Biochemist: A tyrosine on one of the target's helices sits against side chains from both chains of our antibody Fv. The target is a Dabb family protein, with this sequence: MVRHIVAWDFREEYSDDEQKMYGDKIKRELENLKNLIEGIVSIEVLTKAMFSSDADILLDCIFEDEEAYKVYQSHPEHQRVATYVVRPRTCNRKCFDYYMD

The starting Fv is: VH: EVQLVESGGGLIQPGGSLRLSCAASGLTLSDYAMSWVRQAPGKGLEWVSVIIANGGTYYADSVKGRFTISRDNSKNTLYLQMNSLRAEDTAVYYCARFKLDKDSWGQGTLVTVSS VL: DIQMTQSPSSLSASVGDRVTITCQASQDIIDNLNWYQQKPGKAPKLLIYDASILLTGVPSRFSGSGSGTDFTFTISSLQPEDIATYYCQQYYSLRLTFGQGTRLEIK

In silico complex, binder last:
């Protein structure tokens, strides 16, 4: 299995109310990819960062294998969410990919 | 201030080719999904093509294989190469930035395909 | 492609009237829907995104609601400057389809 973790901040121009609303949409759309893309073992988005967090949003995703992750990267549903949901609302993206065995 | 300025429209015969340009200022094109949207005289809006931040391109079925969207990041300019033009391609062509809370459109450029 | 069907295709209303326009998606798009206003000879302007969120500076008489497949755009009290054609657009697909438009006129 492969683990894919991504951290982002909300763009600086957004208010607390906007950040809450955008976080809810990002969580809903990213987590729904499990229903749209084969090979996702689990997917969770955390938006309630504690004061000690350096980032605002975390994606934690596990894929069946490296091939499933490559399919996800190019999948039209993933590209849609990244393009129309995540990227317009976020910045400072950092990605952490690991083998799990 | 964000500005998008289209150019390159004109009168062309069927089967001809034309290249539209969209010069951007106040934004970096490669940060956004950028679209071409057209509107035939007296008709509704029709999405034509998009280029997304990673360079992926997508096309409406009516133009696929004939039109090519591209960008030149050094000139901050979006392009639409239109080949094998048909009368039904006659429209005002807009470039547009996808940013939900602040959408940006150019003024449009007219393409007329007529014998 | 996701087809967007607007209703009605045109309507006439008096100043002060409540105006309602509907948009139906051919599949569940959740709330991934924009409403645009286009005045003659002008580029479209975004009024509403995510089905219900007004852009800053858009008058409060405009509103949007709905999710899934059925969406509604409302002008609570029509003003003369609201004469335009209105379009819905989905972004649940990379292929960003529009409704056919609703032309709004003053009686």
């Amino acid at each position: 299995m492969v683990r894919h973790i991504v951290a982002w901040d909300f763009r600086e121009e957004y208010s607390d109310d906007e950040q809450k609303m955008y976080g809810d949409k990002i969580k809903r759309e990213l987590e729904n990819l499990k229903n749209l893309i084969e090979g996702i073992v689990s997917i969770e988005v955390l938006t309630k960062a504690m004061f000690s967090s350096d980032a605002d949003i975390l994606l934690d995703c596990i894929f069946e294998d490296e091939e499933a992750y490559k399919v996800y990267q190019s999948h039209p549903e993933h590209q849609r969410v990244a393009t129309y949901v995540v990227r317009p609302r976020t910045c400072n993206r950092k990605c952490f990919d690991y083998y799990m065995d | 201030e964000v500005q998008l300025v289209e150019s390159g429209g004109g009168l062309i015969q069927p089967g001809g080719s034309l290249r539209l340009s969209c010069a951007a200022s106040g934004l970096t094109l490669s940060d956004y999904a950028m679209s071409w949207v057209r509107q035939a005289p007296g008709k509704g809006l029709e999405w034509v093509s998009v280029i997304i931040a990673n360079g992926g391109t997508y096309y409406a079925d009516s133009v696929k294989g004939r039109f090519t969207i591209s960008r030149d990041n050094s000139k901050n300019t979006l392009y639409l190469q239109m080949n094998s033009l048909r009368a039904e391609d006659t429209a005002v062509y807009y470039c547009a930035r996808f940013k939900l809370d602040k959408d940006s459109w150019g003024q449009g450029t007219l393409v007329t395909v007529s014998s | 492609d996701i087809q967007m069907t607007q209703s009605p295709s045109s309507l006439s209303a008096s100043v002060g009237d409540r105006v309602t326009i509907t948009c139906q998606a051919s599949q569940d798009i959740i709330d991934n829907l924009n409403w645009y206003q286009q005045k003659p000879g002008k580029a479209p302007k975004l009024l509403i995104y995510d089905a219900s969120i007004l852009l800053t500076g858009v008058p409060s008489r405009f509103s949007g609601s709905g999710s899934g497949t059925d969406f509604t755009f409302t002008i609570s009290s029509l003003q003369p400057e609201d004469i335009a054609t209105y379009y819905c657009q989905q972004y649940y697909s990379l292929r960003l389809t529009f409704g056919q438009g609703t032309r709004l006129e003053i009686k």

Structural biologist: That tyrosine is Y84. Binder residues carry HC for heavy chain or LC for light chain, unprefixed residues belong to the target, and numbering runs sequentially along each chain. All the structures and binding outcomes we discuss are computed, and none is measured. Each mutant is compared with the incumbent, the best design so far.

Biochemist: What does LC Y91D, in CDR-L3, do?

Structural biologist: It is expected to make little difference. Aspartate rests against Y84 as the tyrosine does, so the ring seems dispensable for that contact. Elsewhere, HC F98 loses its packing against Y84, and HC K99 comes near the similarly charged R11.

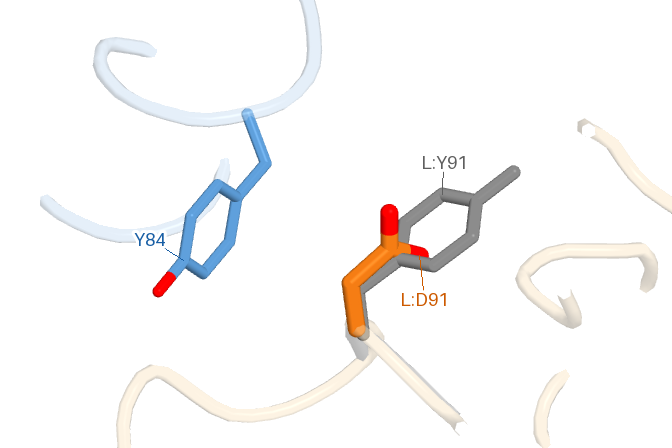
LC Y91D beside Y84, with the old side chain gray, the new one orange and target residues blue. The close-ups each come from a single predicted structure, whose polar contacts are dashed; the text goes by what most predictions agree on, which may be fewer bonds.

Biochemist: And HC I52L, in CDR-H2?

Structural biologist: That replacement is expected to hurt. Isoleucine lies against both Q79 and T83, about a helical turn apart, while leucine keeps only Q79. The side chains are the same size, so the position of the branch probably decides the fit.

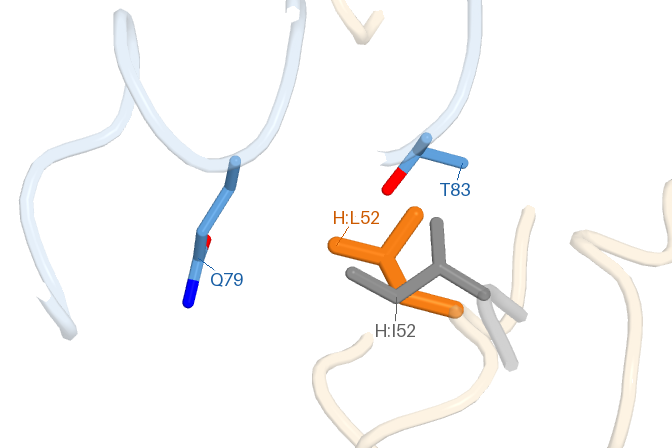
HC I52L with target residues Q79 and T83.

Biochemist: How does LC N32D fare in CDR-L1?

Structural biologist: The prediction is essentially unchanged. Asparagine hydrogen-bonds to K25 and E29. Aspartate forms salt bridges with K25 and R80 but puts its negative charge near E29, so attraction and repulsion may cancel.

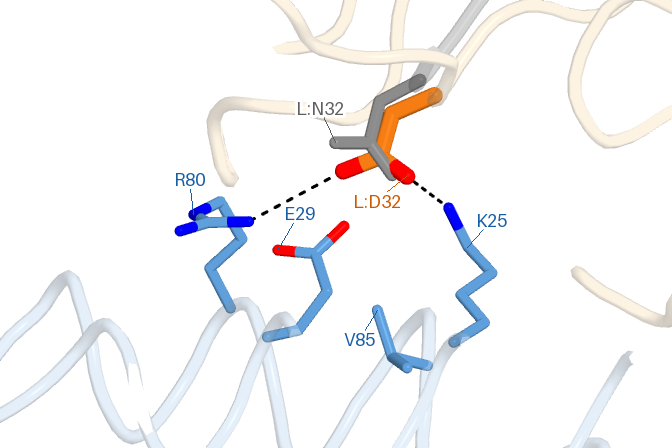
LC N32D among target residues K25, E29, R80 and V85.

Biochemist: What about LC N32S at the same position?

Structural biologist: Serine is expected to hurt. It only grazes K25 and E29, where asparagine makes hydrogen bonds, and the salt bridge from LC D50 to K25 also goes. Serine is polar, but probably too short to hold this network together.

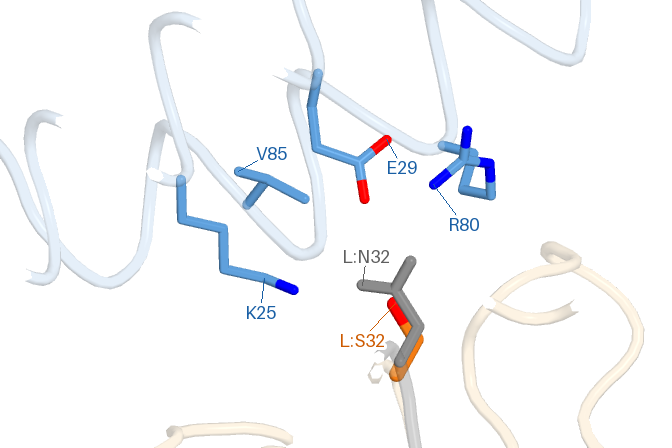
LC N32S with target residues K25, E29, R80 and V85.

Biochemist: Back in CDR-L3, what comes of LC Y91Q?

Structural biologist: Neither gain nor loss is expected. Glutamine takes over the packing against Y84. HC L100 picks up Y22 and LC L94 picks up T83, while HC F98 lets go of Y84, with no apparent net benefit.

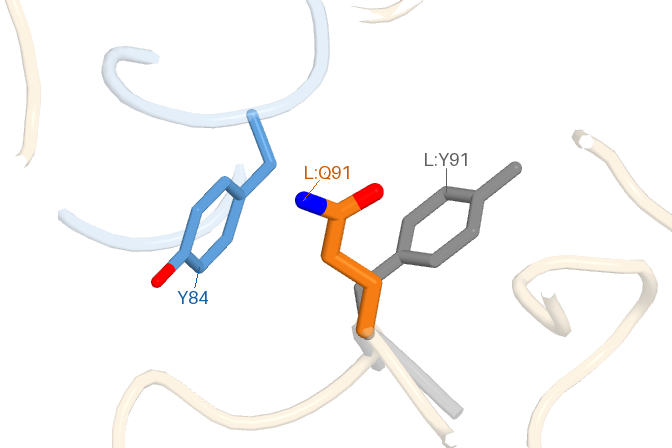
LC Y91Q next to target residue Y84.

Biochemist: And HC D101M, in CDR-H3?

Structural biologist: It is expected to hurt. The aspartate hardly reaches Y14 and Y22, whereas methionine settles against Y14 and E18. HC L100 also gains Y22, and LC L94 gains T83. HC K99 ends up near R11, which could cost something, but the contacts don't clearly explain the result.

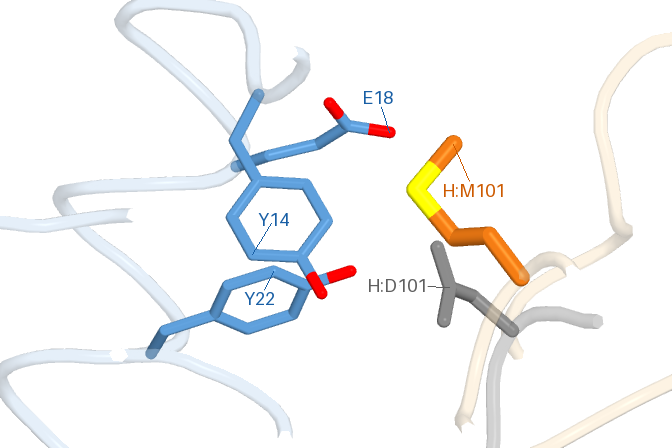
HC D101M with target residues Y14, E18 and Y22.

Biochemist: What happens with LC D50S, in CDR-L2?

Structural biologist: This one is expected to hurt badly. The aspartate lies against K25 and forms salt bridges with both K25 and R89. The mutant cannot be placed reliably on the target, so its contacts are unknown. Presumably a small, neutral serine cannot stand in for an acid between these basic side chains.

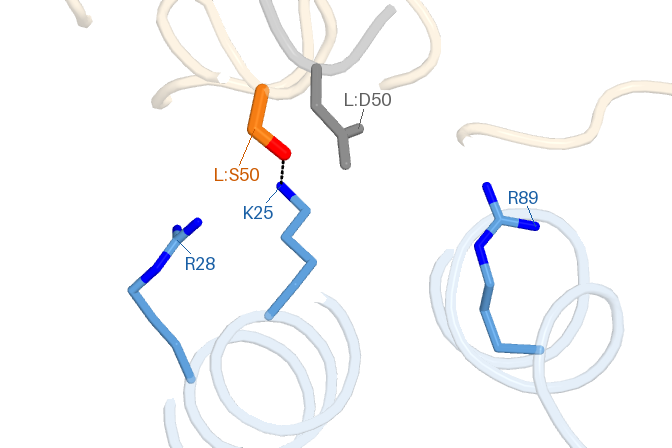
LC D50S with target residues K25, R28 and R89.

Biochemist: How about LC Y91W?

Structural biologist: Tryptophan is expected to hurt a great deal. It touches K25 and V85 as well as the tyrosine's partner, Y84. HC Y32 and HC K99 gain packing against P88, and HC K99 gains a backbone hydrogen bond with R89. However, the hydrogen bonds from LC N32 to E29 and from framework residue LC Y49 to Y22 disappear, as does the packing of LC D50 against K25. Since smaller residues are tolerated here, I infer that the bulky ring disturbs its neighbours.

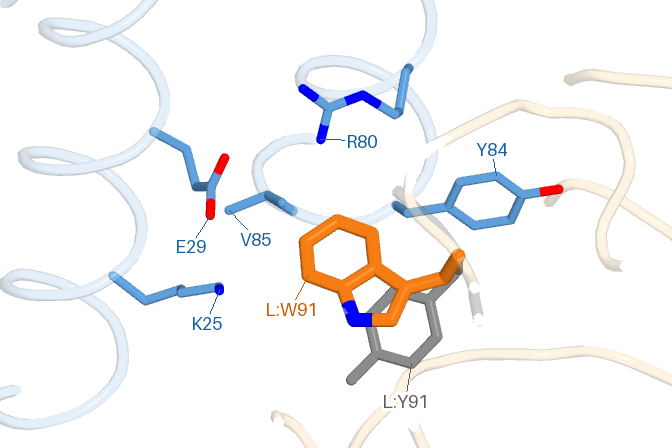
LC Y91W among target residues K25, E29, R80, Y84 and V85.

Biochemist: What is the prediction for LC D31Q, in CDR-L1?

Structural biologist: It is expected to hurt severely. Although close to E29, the aspartate makes salt bridges with K25 and R28. With glutamine, no dependable arrangement of the complex emerges. Glutamine can hydrogen-bond but is neutral, which suggests that this basic patch needs the charge.

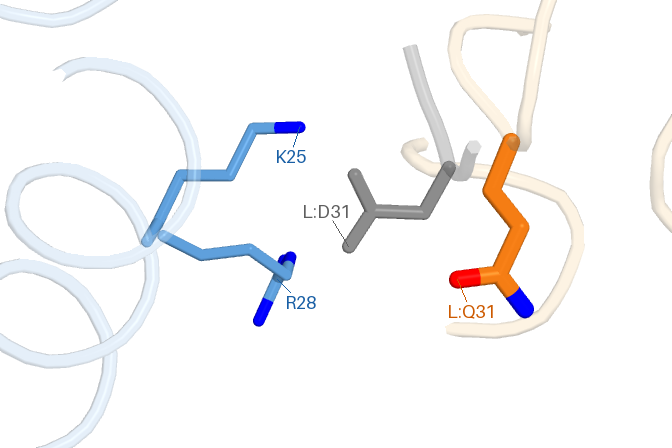
LC D31Q with target residues K25 and R28.

Biochemist: And LC L94F, in CDR-L3?

Structural biologist: That is also expected to hurt greatly. Leucine nestles against Q79, R80 and Y84, with a backbone hydrogen bond to Y84. The mutant's position on the target is too uncertain to read contacts from, but the rigid ring may simply be too large for the space.

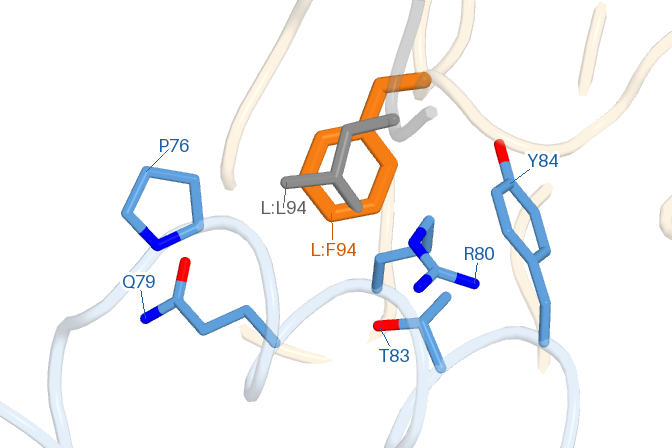
LC L94F with target residues P76, Q79, R80, T83 and Y84.

Biochemist: What does HC Y58K do in CDR-H2?

Structural biologist: Lysine there is expected to hurt by a wide margin. The tyrosine hydrogen-bonds to Q79, while lysine finds no lasting partner. New contacts from HC Y32 to R11 and from LC Y91 to K25 apparently don't compensate. A flexible, charged chain seems a poor substitute for a ring that reaches Q79.

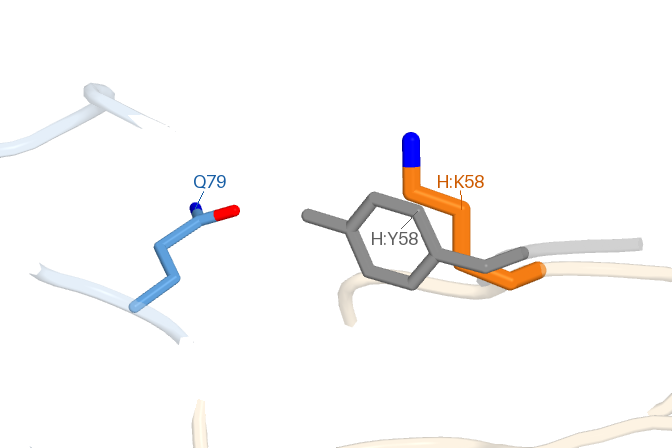
HC Y58K with target residue Q79.

Biochemist: How does LC L94I compare?

Structural biologist: It is predicted to be about level, so the starting design remains the incumbent. Isoleucine keeps the packing against R80 and Y84 and the backbone hydrogen bond, but gives up Q79. This spot seems to accept a change of branching more readily than added bulk.

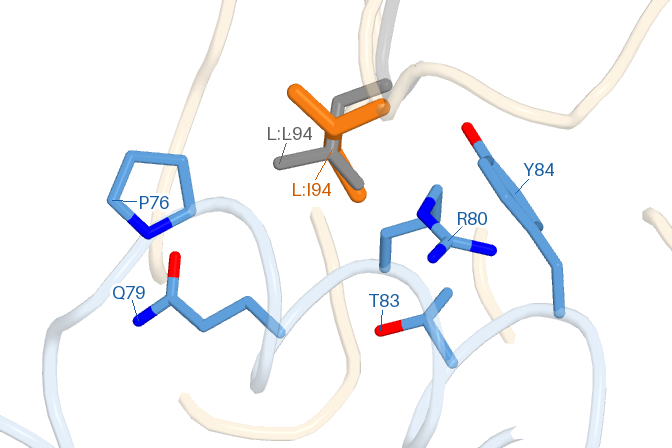
LC L94I among target residues P76, Q79, R80, T83 and Y84.

Biochemist: And the same replacement further along that loop, LC L96I?

Structural biologist: There it is expected to hurt. Leucine and isoleucine both lie against Y84, so the contacts alone offer no explanation. Branching closer to the backbone may fit less comfortably.

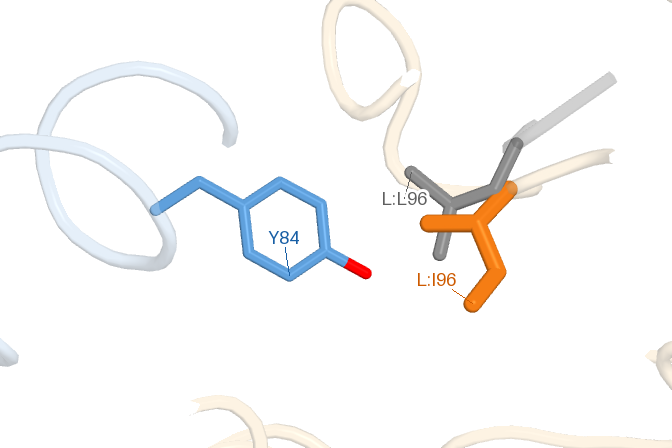
LC L96I beside target residue Y84.

Biochemist: What about reversing a charge in CDR-H3, with HC K99D?

Structural biologist: That is expected to help, and this mutant becomes the incumbent. Lysine makes a salt bridge with E13 and a hydrogen bond to Y14, in a target loop. Aspartate instead pairs with R11 and rests against P88. E13 finds a new partner in HC K102, although that lysine also sits near R11. HC L100 gains Y22, and HC F98 loses Y84. The likely advantage is that R11 and E13 now each meet an opposite charge.

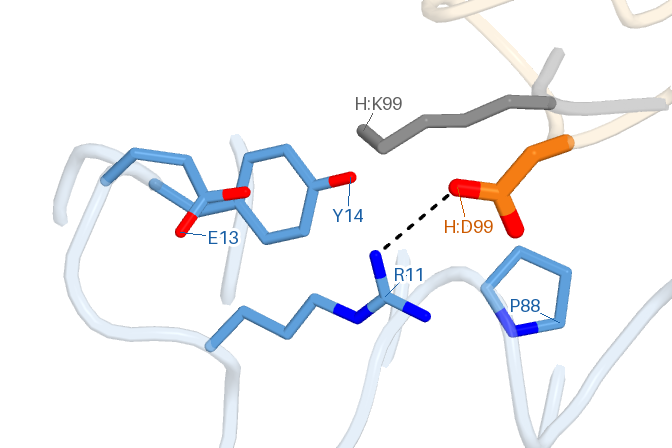
HC K99D with target residues R11, E13, Y14 and P88.

Biochemist: On that background, what does LC Y92N do in CDR-L3?

Structural biologist: It is expected to help, and it joins HC K99D in the incumbent. Tyrosine leans on R80 and makes a backbone hydrogen bond with it, and asparagine keeps only the hydrogen bond. The ring appears unnecessary, though the contacts don't reveal why replacing it is favorable.

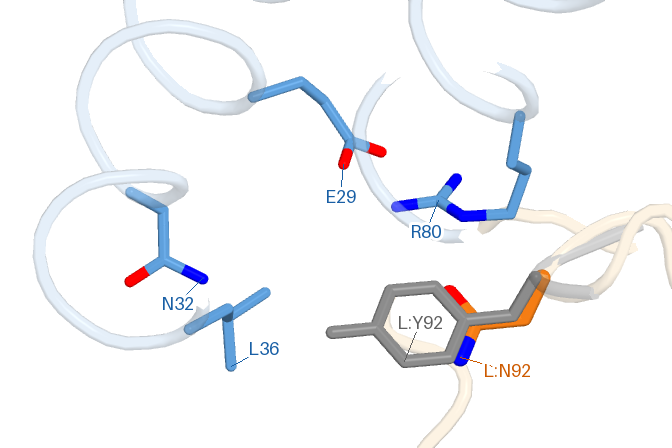
LC Y92N with the target's E29, N32, L36 and R80.

Biochemist: And HC Y58W?

Structural biologist: No real change is expected, so the tyrosine stays. Tryptophan trades the hydrogen bond to Q79 for packing against the same residue. Set beside the lysine mutant, this suggests that an aromatic side chain reaching Q79 matters more than the particular hydrogen bond.

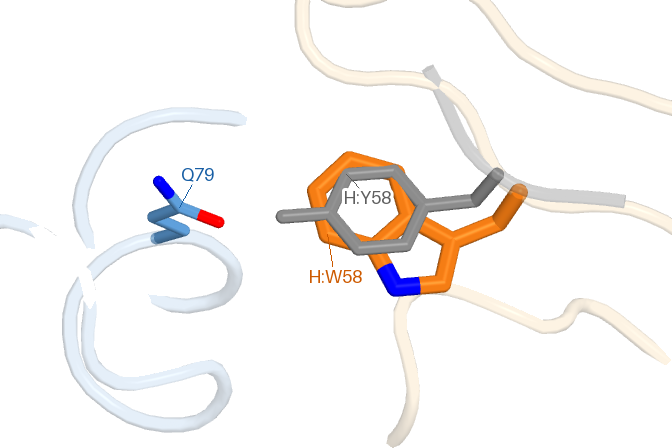
HC Y58W beside target residue Q79.

Biochemist: What does LC L94I do in the present incumbent?

Structural biologist: Now it is expected to help, and it is carried forward. In this background, leucine touches Q79, R80, T83 and Y84 but lacks the backbone hydrogen bond to Y84. Isoleucine confines its packing to R80 and Y84 and restores that bond. The starting design already has the bond, which may be why the same replacement is neutral there.

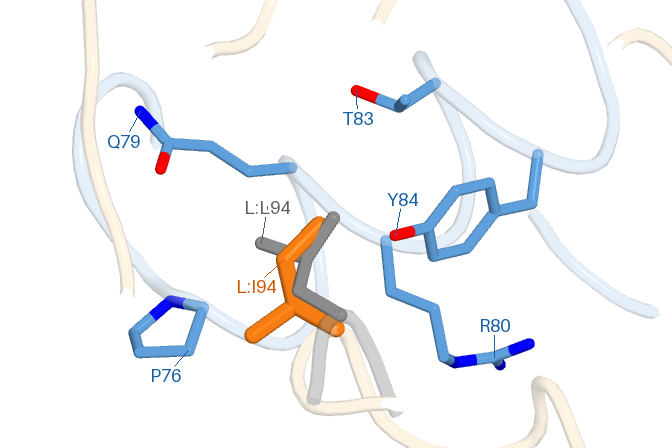
LC L94I with target residues P76, Q79, R80, T83 and Y84.

Biochemist: How about HC D31T, in CDR-H1?

Structural biologist: It is expected to be neutral, and the incumbent stands. Both residues make a backbone hydrogen bond with R87, a contact that plausibly depends little on the side chain.

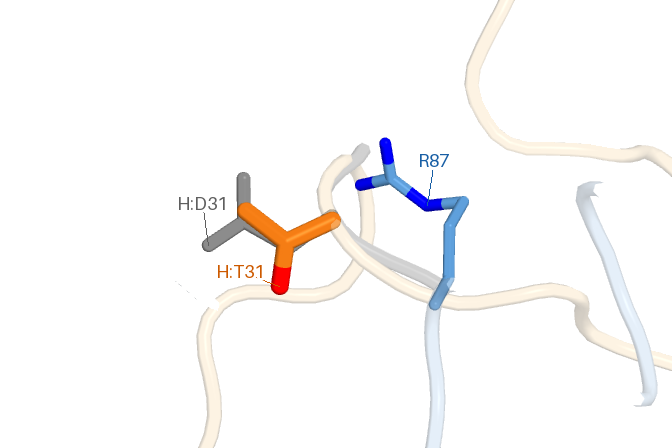
HC D31T next to target residue R87.

Biochemist: Which design comes out best overall?

Structural biologist: The one carrying HC K99D, LC Y92N and LC L94I. It is predicted to be far better than the start, and its interface is modelled with confidence. Its sequence is: VH: EVQLVESGGGLIQPGGSLRLSCAASGLTLSDYAMSWVRQAPGKGLEWVSVIIANGGTYYADSVKGRFTISRDNSKNTLYLQMNSLRAEDTAVYYCARFDLDKDSWGQGTLVTVSS VL: DIQMTQSPSSLSASVGDRVTITCQASQDIIDNLNWYQQKPGKAPKLLIYDASILLTGVPSRFSGSGSGTDFTFTISSLQPEDIATYYCQQYNSIRLTFGQGTRLEIK

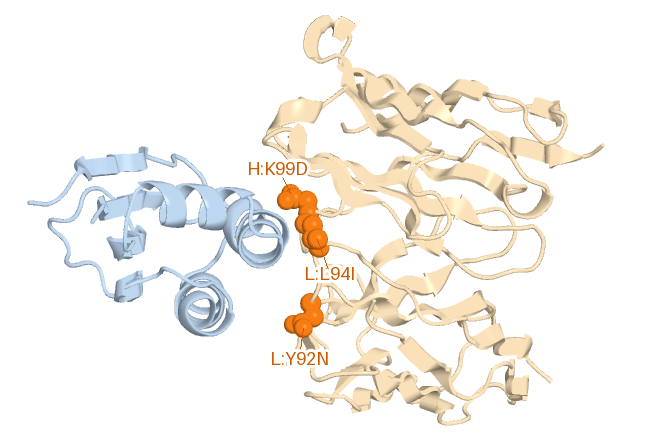
The whole final complex, with the target pale blue, the binder pale orange and the side chains that differ from the start as orange spheres.

Biochemist: So what does this target want from a binder?

Structural biologist: The predictions favor matched charges around closely fitted packing. Facing K25, R28 and R89, they favor keeping the acids LC D31 and LC D50, supported by asparagine or aspartate at LC 32. Toward the loop bearing R11 and E13, they favor aspartate at HC 99, with HC K102 available to pair with E13.

Around Y84, they favor medium-sized aliphatic side chains of the proper shape: isoleucine at LC 94, given the other retained replacements, and leucine at LC 96. LC 91 accepts tyrosine, glutamine or aspartate, while LC 92 does better with asparagine than tyrosine. Near Q79, the preference is for isoleucine at HC 52, which also reaches T83, and an aromatic ring at HC 58.

The predictions weigh most heavily against neutralizing LC D31 or LC D50, adding bulk at LC 91 or LC 94, and putting lysine at HC 58. They also disfavor serine at LC 32, methionine at HC 101, and exchanging leucine and isoleucine at HC 52 or LC 96. Extra contacts alone do not ensure better predicted binding, and a replacement that is neutral in one background can help in another.